# Mutating a helical minibinder against a Bacillota acyltransferase

The surface this binder covered in the models was a patchwork of short strands and their connecting loops, with a helix at one edge. It offered a tryptophan and a few aliphatic side chains, bordered by polar and charged groups. The target was an acyltransferase from Bacillota, possibly a single domain of the full protein.

Target: MMNRKLEYVFRIVINFFRFFVLKLIYGHHVKHSWKMLVSPKADIYITNKGCIELGSMLNLEKYTQIRATGGNISIGSNVYVNRNCNIVSHKLIVIEDNVTIGPNVCIYDHDHNYKNNKLDNHYISKEVIIGHDTWIGSNCVITKGVKIGANCVIAAGTVVTKDVPSNMIIRSKCEYIMKKIEG

The starting design, a 72-residue minibinder: SLQATLRAAFEELRGDPVFLVDTIEQHSDRGRAEDIELAREMREALKGMPSYTDQAKIREAQQLIDDLAANN

Predicted structure:
């Protein structure tokens, strides 16, 4: 197993070439820093005139997807995104500097209209903003239109559906709705 | 700062084993030297929690902290 310092050097070197190729493919739709720590197994994908802007020392761990599918994604410097995350934008997702995101986190700035007919993939989209120095625990879901302030802790397993002011610690409290099955 | 934010969260959630375990694991995954001391404090809180009896998880947390220290 490669030690962490050697892996970081390897990633910086590999990412120099990876982002050179991505720049050839996507042109002005991708902006990046020269010092990147993106795993070879992380996915970066742009369609439908989406744009991605990535800050320096960005960690994306394996199987995480950054997908600008018609929207823009802006990620600041020193952001750590653990494995198996999905960050998909149809409008705008902003992740500011020094944010840490745990594994299996989903960040979406869109949702299907639940009155959709079979004719289209009509989306309701609202920007998502995650303020600097915020920590998002494992298995969280950040839903469309949510603005999380700076210096927050979002505890593991939280589905965030409302804005979170800066300097807040939040966690889910689950209540079961229980109904006995007749018969 | 993120460390100050995490220390505030630790003081609020030190009785929550899910938070402590998750946060220790993420510190190990990040692998940053500044995370070592807070991770140790969280493990000690977990170990000192009478209602938390998963000794295998406590040993795993110690191994994660040892690995974090060895790589920094």
């Amino acid at each position: 197993m490669m030690n962490r310092k050697l892996e970081y050097v390897f990633r910086i070197v590999i990412n120099f070439f990876r982002f050179f190729v991505l720049k050839l493919i996507y042109g002005h739709h991708v902006k990046h820093s020269w010092k990147m720590l993106v795993s070879p197994k992380a996915d970066i994908y742009i369609t439908n005139k989406g744009c991605i802007e990535l800050g320096s020392m960005l960690n994306l761990e394996k199987y995480t997807q950054i997908r600008a599918t018609g929207g823009n994604i802006s990620i600041g410097s020193n952001v750590y995104v653990n494995r198996n995350c999905n960050i998909v934008s149809h409008k705008l997702i902003v992740i500011e500097d020094n944010v840490t995101i745990g594994p299996n986190v989903c960040i979406y700035d869109h949702d299907h209209n639940y009155k959709n007919n079979k004719l289209d993939n009509h989306y309701i989209s609202k920007e998502v903003i995650i303020g600097h120095d915020t920590w998002i625990g494992s298995n969280c879901v950040i839903t469309k239109g949510v603005k999380i302030g700076a210096n927050c802790v979002i505890a593991a397993g939280t589905v965030v559906t409302k804005d979170v002011p800066s300097n807040m610690i939040i966690r889910s409290k689950c209540e079961y709705i229980m109904k006995k099955i007749e018969g | 700062s993120l460390q100050a934010t995490l220390r505030a969260a630790f003081e609020e959630l030190r009785g929550d084993p899910v938070f402590l375990v998750d946060t220790i694991e993420q510190h190990s995954d990040r692998g940053r030297a500044e995370d070592i001391e807070l991770a140790r404090e969280m493990r000690e809180a977990l170990k000192g929690m009478p209602s938390y009896t998963d000794q295998a998880k406590i040993r795993e947390a110690q191994q994660l902290i040892d690995d974090l220290a060895a790589n920094n």

Every structure and outcome here came from a prediction model, and nothing was measured at the bench.

The binder's first two helices supplied most of the contacts. The first lay along target D133, W135, V153 and I169, and the second ran past S138 and W135 toward Y80 and R83. A script chose the mutations, and each mutant was compared with the incumbent, the best design up to that point.

## R32W and N71Q

Binder R32, in a loop, grazed target N59, N78 and Y80, while binder N71, in the fourth helix, brushed target N3 and R4. Together, the mutations were predicted to be strongly deleterious.

W32 found no lasting partner, Q71 only skimmed R4, and binder R30 lost its contact with target W135. These small shifts did little to explain so large a drop, and the mutant could not separate the two mutations.

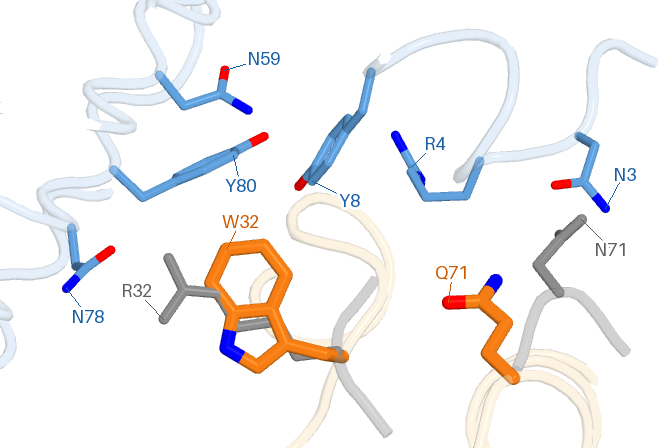
R32W and N71Q near target N3, R4, N59, N78 and Y80, with old side chains in gray, new ones in orange and target residues in blue. The close-ups each come from a single predicted structure, whose polar contacts are dashed; the text goes by what most predictions agree on, which may be fewer bonds.

## T5N

In the first helix, binder T5 rested against target N151 and C152. Replacing it with asparagine was predicted to be deleterious.

The new amide hydrogen-bonded to N151 and the backbone of D133. However, binder L2 lost its own backbone hydrogen bond to D133, and binder E12 came away from target I169. The new bonds may have cost the helix some of its fit elsewhere.

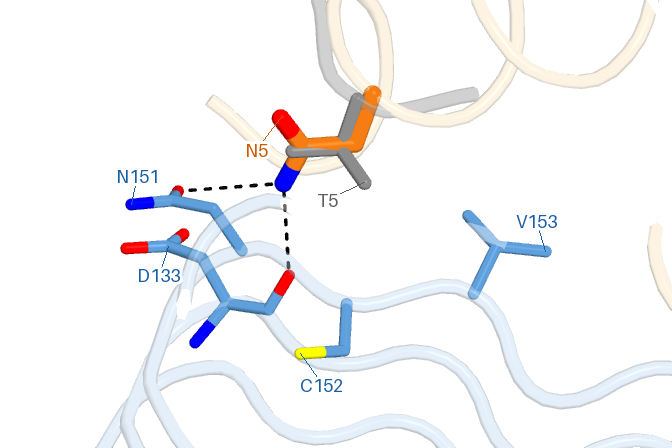
T5N beside target D133, N151, C152 and V153.

## R32W

This mutant changed only binder R32, the loop residue in light contact with target N59, N78 and Y80. The prediction was strongly deleterious.

The model could no longer place the binder with confidence. R32W was therefore damaging without N71Q, perhaps because this loop suited a flexible, charged side chain better than a bulky ring.

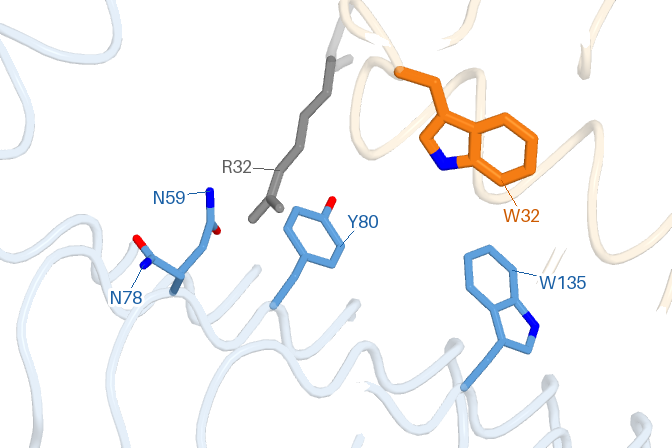
R32W with target N59, N78, Y80 and W135.

## Q26M

Binder Q26, in the second helix, hydrogen-bonded to the backbone of target G102 and lay against G102, P103 and W135. Methionine was predicted to be beneficial, and this mutant became the incumbent.

M26 gave up the hydrogen bond and settled against G102, W135 and G137, while binder R30 lost touch with W135. Glycines leave the backbone exposed, and a flexible, nonpolar side chain probably covered that patch and the neighboring tryptophan better than an amide did.

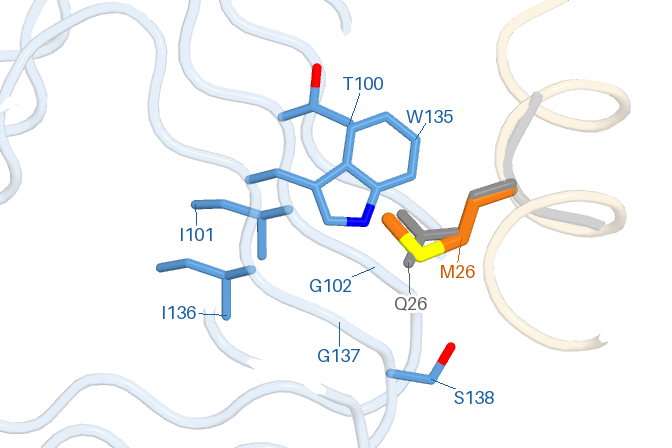
Q26M among target T100, G102, W135, G137 and S138.

## L2K and G31W

Binder L2 leaned on target D133, T134 and W135, with a backbone hydrogen bond to D133. Binder G31, in the loop after the second helix, just reached target R4. The pair was predicted to be highly deleterious.

No reliable binding mode emerged. Lysine may have been a poor partner for W135, or the loop may have needed glycine's flexibility.

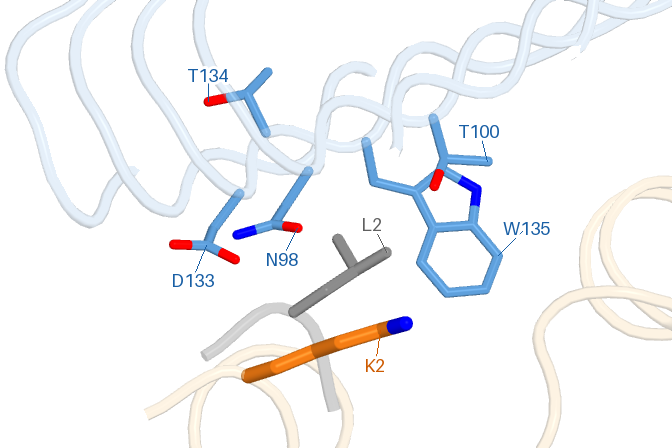
L2K near target D133, T134 and W135.

## S28A

In the incumbent, binder S28 sat in the second helix and only brushed target R4. Alanine was predicted to be neutral, so serine stayed.

A28 made the same faint contact, suggesting that the hydroxyl contributed little.

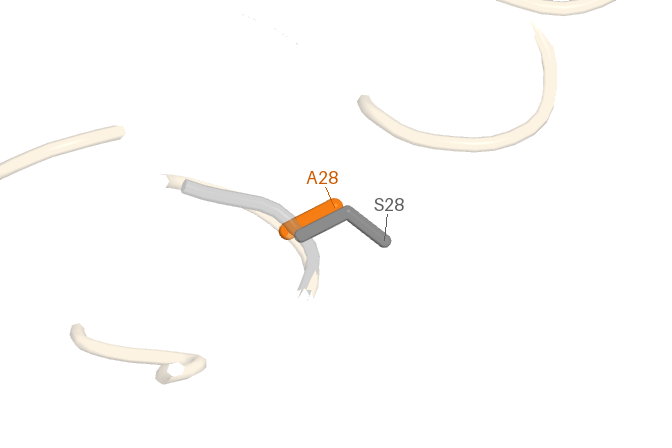
S28A, with no target residue near enough to be drawn.

## S1M and D22E

Binder S1, at the chain's tip, lightly touched target D133 and N151. In the second helix, binder D22 hydrogen-bonded to both the side chain and backbone of target S138 and nestled against A156. Changing both was predicted to be strongly deleterious.

M1 gained a backbone hydrogen bond to N151. E22 kept a bond to S138 but lost that residue's backbone and A156, and binder M26 slipped off target G137. Glutamate's extra methylene plausibly spoiled a close fit, though S1M could have contributed.

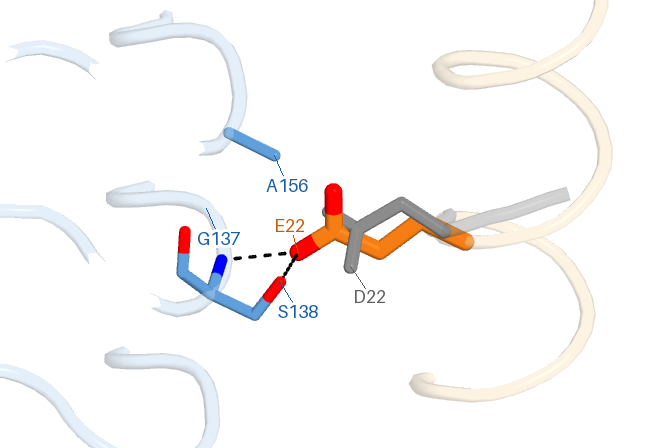
D22E beside target G137, S138 and A156.

## G31Y

Binder G31, the loop glycine at the fringe of target R4, became tyrosine. This single mutation was predicted to be severely deleterious.

The binder's position became uncertain, as it had in the mutant containing G31W. Glycine can adopt backbone angles that other residues strain to reach, so an aromatic residue may have distorted the turn or simply lacked room.

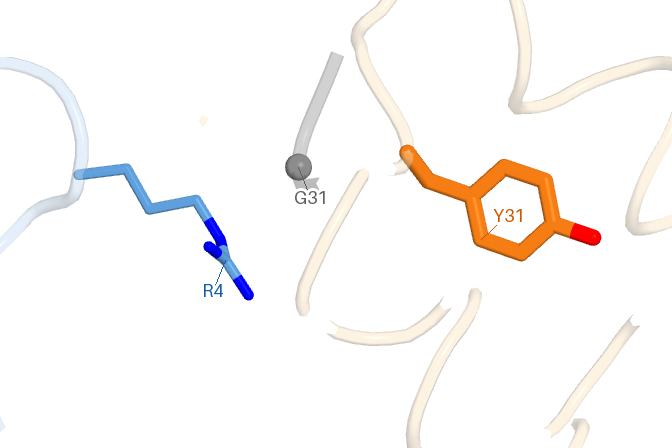
G31Y, laid onto the earlier design's pose, near target R4.

## R30Y and R32T

At the end of the second helix, binder R30 lay against target Y80 and hydrogen-bonded to T100. Binder R32 made its glancing contacts with target N59, N78 and Y80. A strongly deleterious effect was predicted for the combination.

Y30 touched Y80 and T100, and its backbone bonded to target R4, but the T100 hydrogen bond was gone. T32 had no consistent contact. Elsewhere, binder D29 loosened against target N82, while binder T5 gained a bond to the D133 backbone. Losing either arginine could have been responsible.

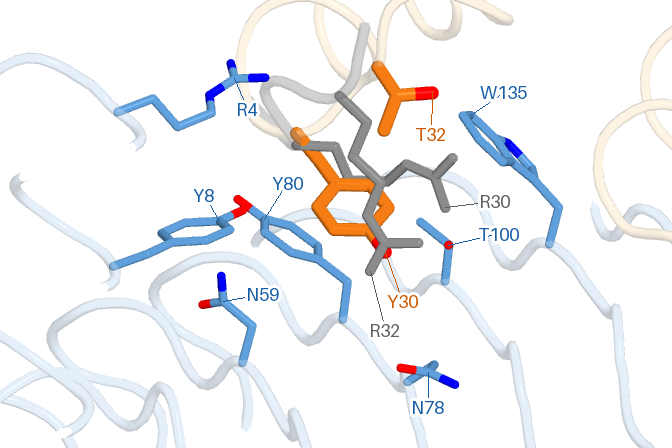
R30Y and R32T with target R4, N59, N78, Y80 and T100.

## M26R

Binder M26 covered target G102, W135 and G137. Arginine in its place was predicted to be sharply deleterious.

R26 touched P103 and W135 and hydrogen-bonded to S138, but it brought a positive charge close to target R83. Binder D29 also lost its snug contact with target N82. Repulsion and poorer coverage of the glycines probably outweighed the new bond.

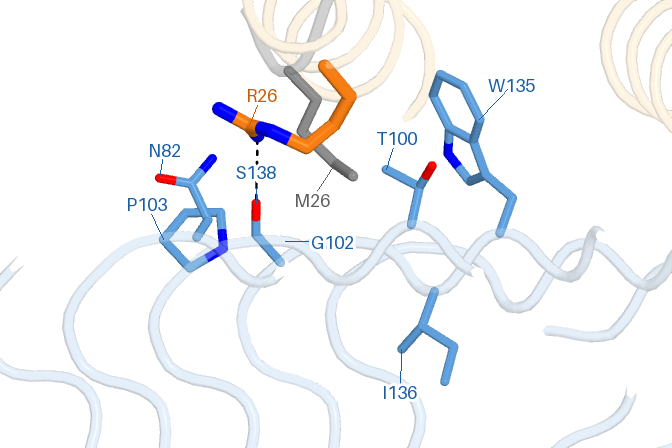
M26R among target N82, G102, P103, W135 and S138.

## L2R and F19L

This mutant altered binder L2, which lay along target D133, T134 and W135, and binder F19, a second-helix residue at the edge of target V153. The mutations were jointly predicted to be strongly deleterious.

The model found no convincing arrangement of the complex. As with L2K, a positive charge at position 2 came with a second mutation, so its role remained unresolved. Shrinking F19 might also have disturbed the binder's own packing.

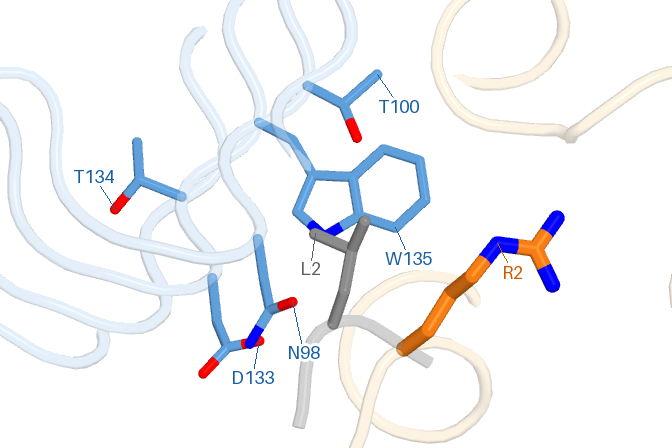
L2R near target D133, T134 and W135.

## D29R

Binder D29, in the second helix, formed a salt bridge with target R83, hydrogen-bonded to and rested against N82, and bonded to Y80 through its own backbone. Reversing its charge was predicted to be highly deleterious.

R29 kept the backbone bond but lost N82 and faced R83 with a like charge. The first helix shifted too: binder L2 traded its bond to target D133 for one to N151, binder T5 made new contacts with N151 and V153, and binder E12 and L13 left target I169. Turning attraction into repulsion was the likely cause.

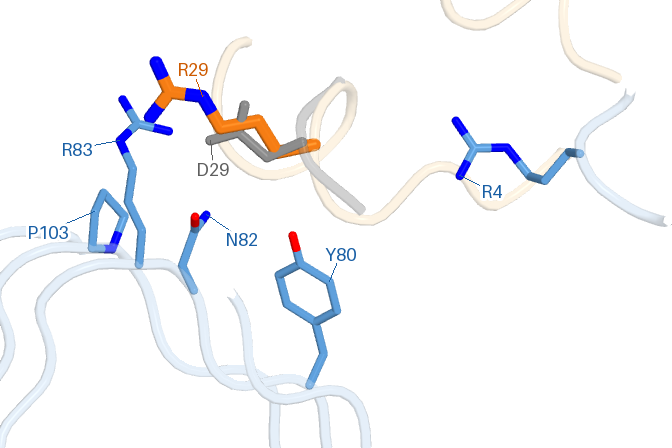
D29R with target R4, Y80, N82, R83 and P103.

## L6E and M26W

Binder L6, in the first helix, pressed against target W135, as did binder M26, which also covered G102 and G137. Mutating both was predicted to be strongly deleterious.

The binder had no dependable placement. Glutamate put a charge where leucine had met an aromatic ring, and tryptophan may have been too bulky at position 26. Either could have disrupted the packing around W135.

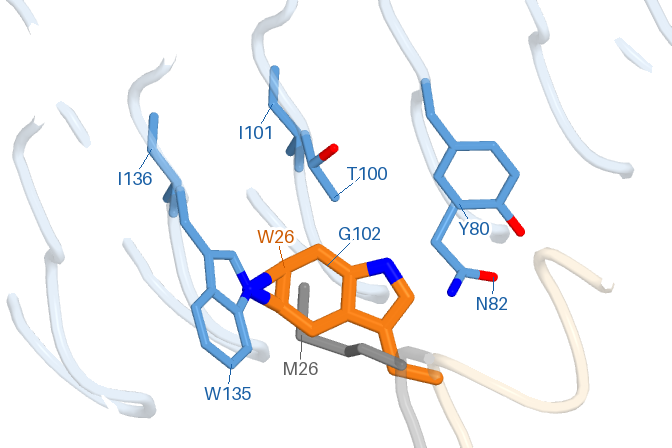
M26W near target N82, T100, G102 and W135.

## L2M and R43H

Binder L2 contacted target D133, T134 and W135 and bonded to D133 through its backbone. Binder R43, in the third helix, had no persistent target contact. The pair was predicted to be beneficial, and both mutations joined Q26M in the new incumbent.

M2 stayed against D133 and W135, without the hydrogen bond or the T134 contact, and H43 remained off the interface. The contacts did not explain the gain. Methionine may have fitted more comfortably, or histidine may have helped the binder's fold.

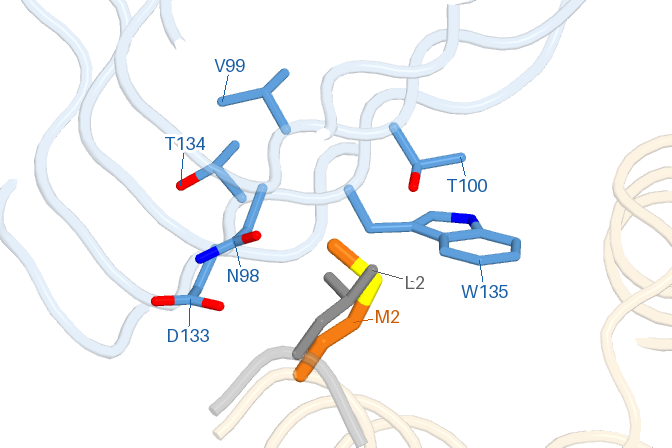
L2M beside target D133, T134 and W135.

## D16G and R30D

Binder D16, in the loop between the first two helices, formed a salt bridge with target R171. Binder R30 met target Y80 and hydrogen-bonded to T100. These mutations were predicted to be severely deleterious in combination.

The complex could not be modelled with confidence. Glycine removed the group needed for the salt bridge, and aspartate was probably too short to replace arginine's contacts, but neither mutation was tested alone.

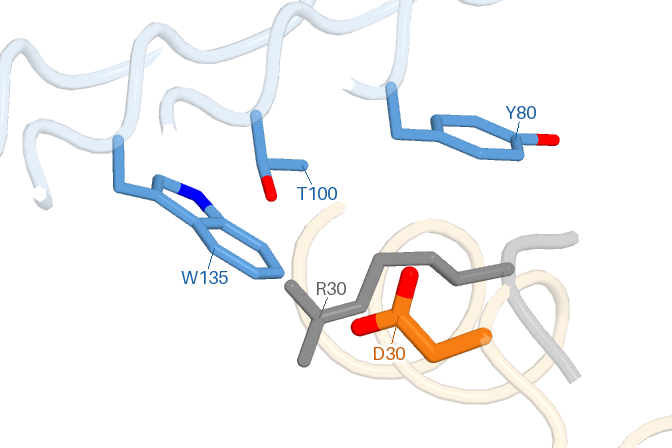
R30D, laid onto the earlier design's pose, with target Y80, T100 and W135.

## T5N and A61L

Binder T5 still rested against target N151 and C152, while binder A61, in the fourth helix, made no regular contact with the target. This combination was predicted to be beneficial, and the mutant became the incumbent.

N5 again hydrogen-bonded to N151 and the D133 backbone, and L61 stayed clear of the target. This time binder E12 kept I169, and binder R30 regained W135. T5N alone had been deleterious in the starting design, so its effect may have depended on the intervening mutations, or A61L may have supplied the gain through the binder's fold.

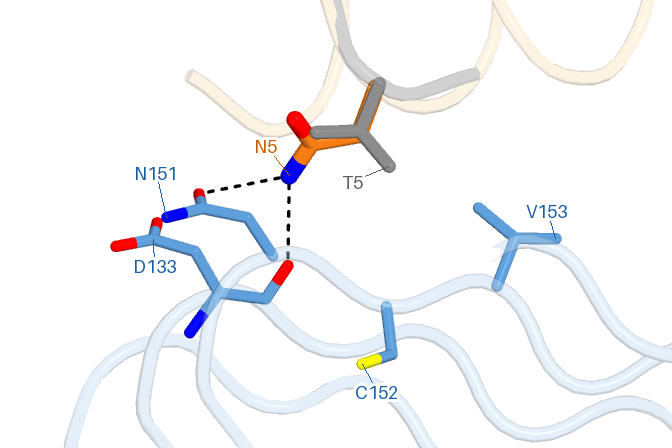
T5N with target D133, N151, C152 and V153.

## What this target wants from a binder

The best design carried L2M, T5N, Q26M, R43H and A61L. It was predicted to be far better than the start, with a confidently modelled interface.

Final design: SMQANLRAAFEELRGDPVFLVDTIEMHSDRGRAEDIELAREMHEALKGMPSYTDQAKIRELQQLIDDLAANN

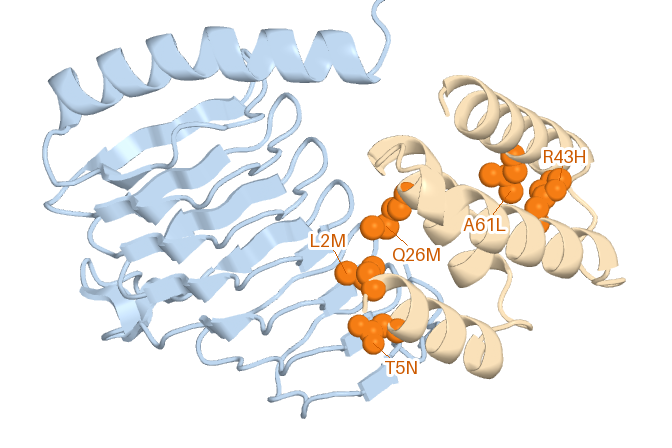
The final complex, with the target in pale blue, the binder in pale orange and side chains that differ from the start as orange spheres.

The predictions favored a largely nonpolar cover for target W135, which was surrounded by binder M2, L6, T23, M26, H27 and R30. The clearest gain came from methionine at position 26, slim and uncharged over the target's glycines. Binder A9, E12 and L13 extended the interface across target V153 and I169, though they were never mutated.

Around that center, the predictions favored matched polar groups. Binder D29 faced target N82 and R83, and a charge reversal there was enough to do serious damage. Evidence was less direct for a short acid at binder position 22 against target S138, an acid at 16 against R171, and arginine at 30 against Y80 and T100, since each was changed only alongside another residue. Asparagine at position 5 helped, if at all, only in context.

The changes to avoid, according to the predictions, were arginine at binder positions 26 or 29, near target R83, and large aromatics at 31 or 32. Charges at 2 or 6 were suspect too, though never isolated. The loop residues G31 and R32 hardly touched the target, yet the predictions favored leaving both as they were.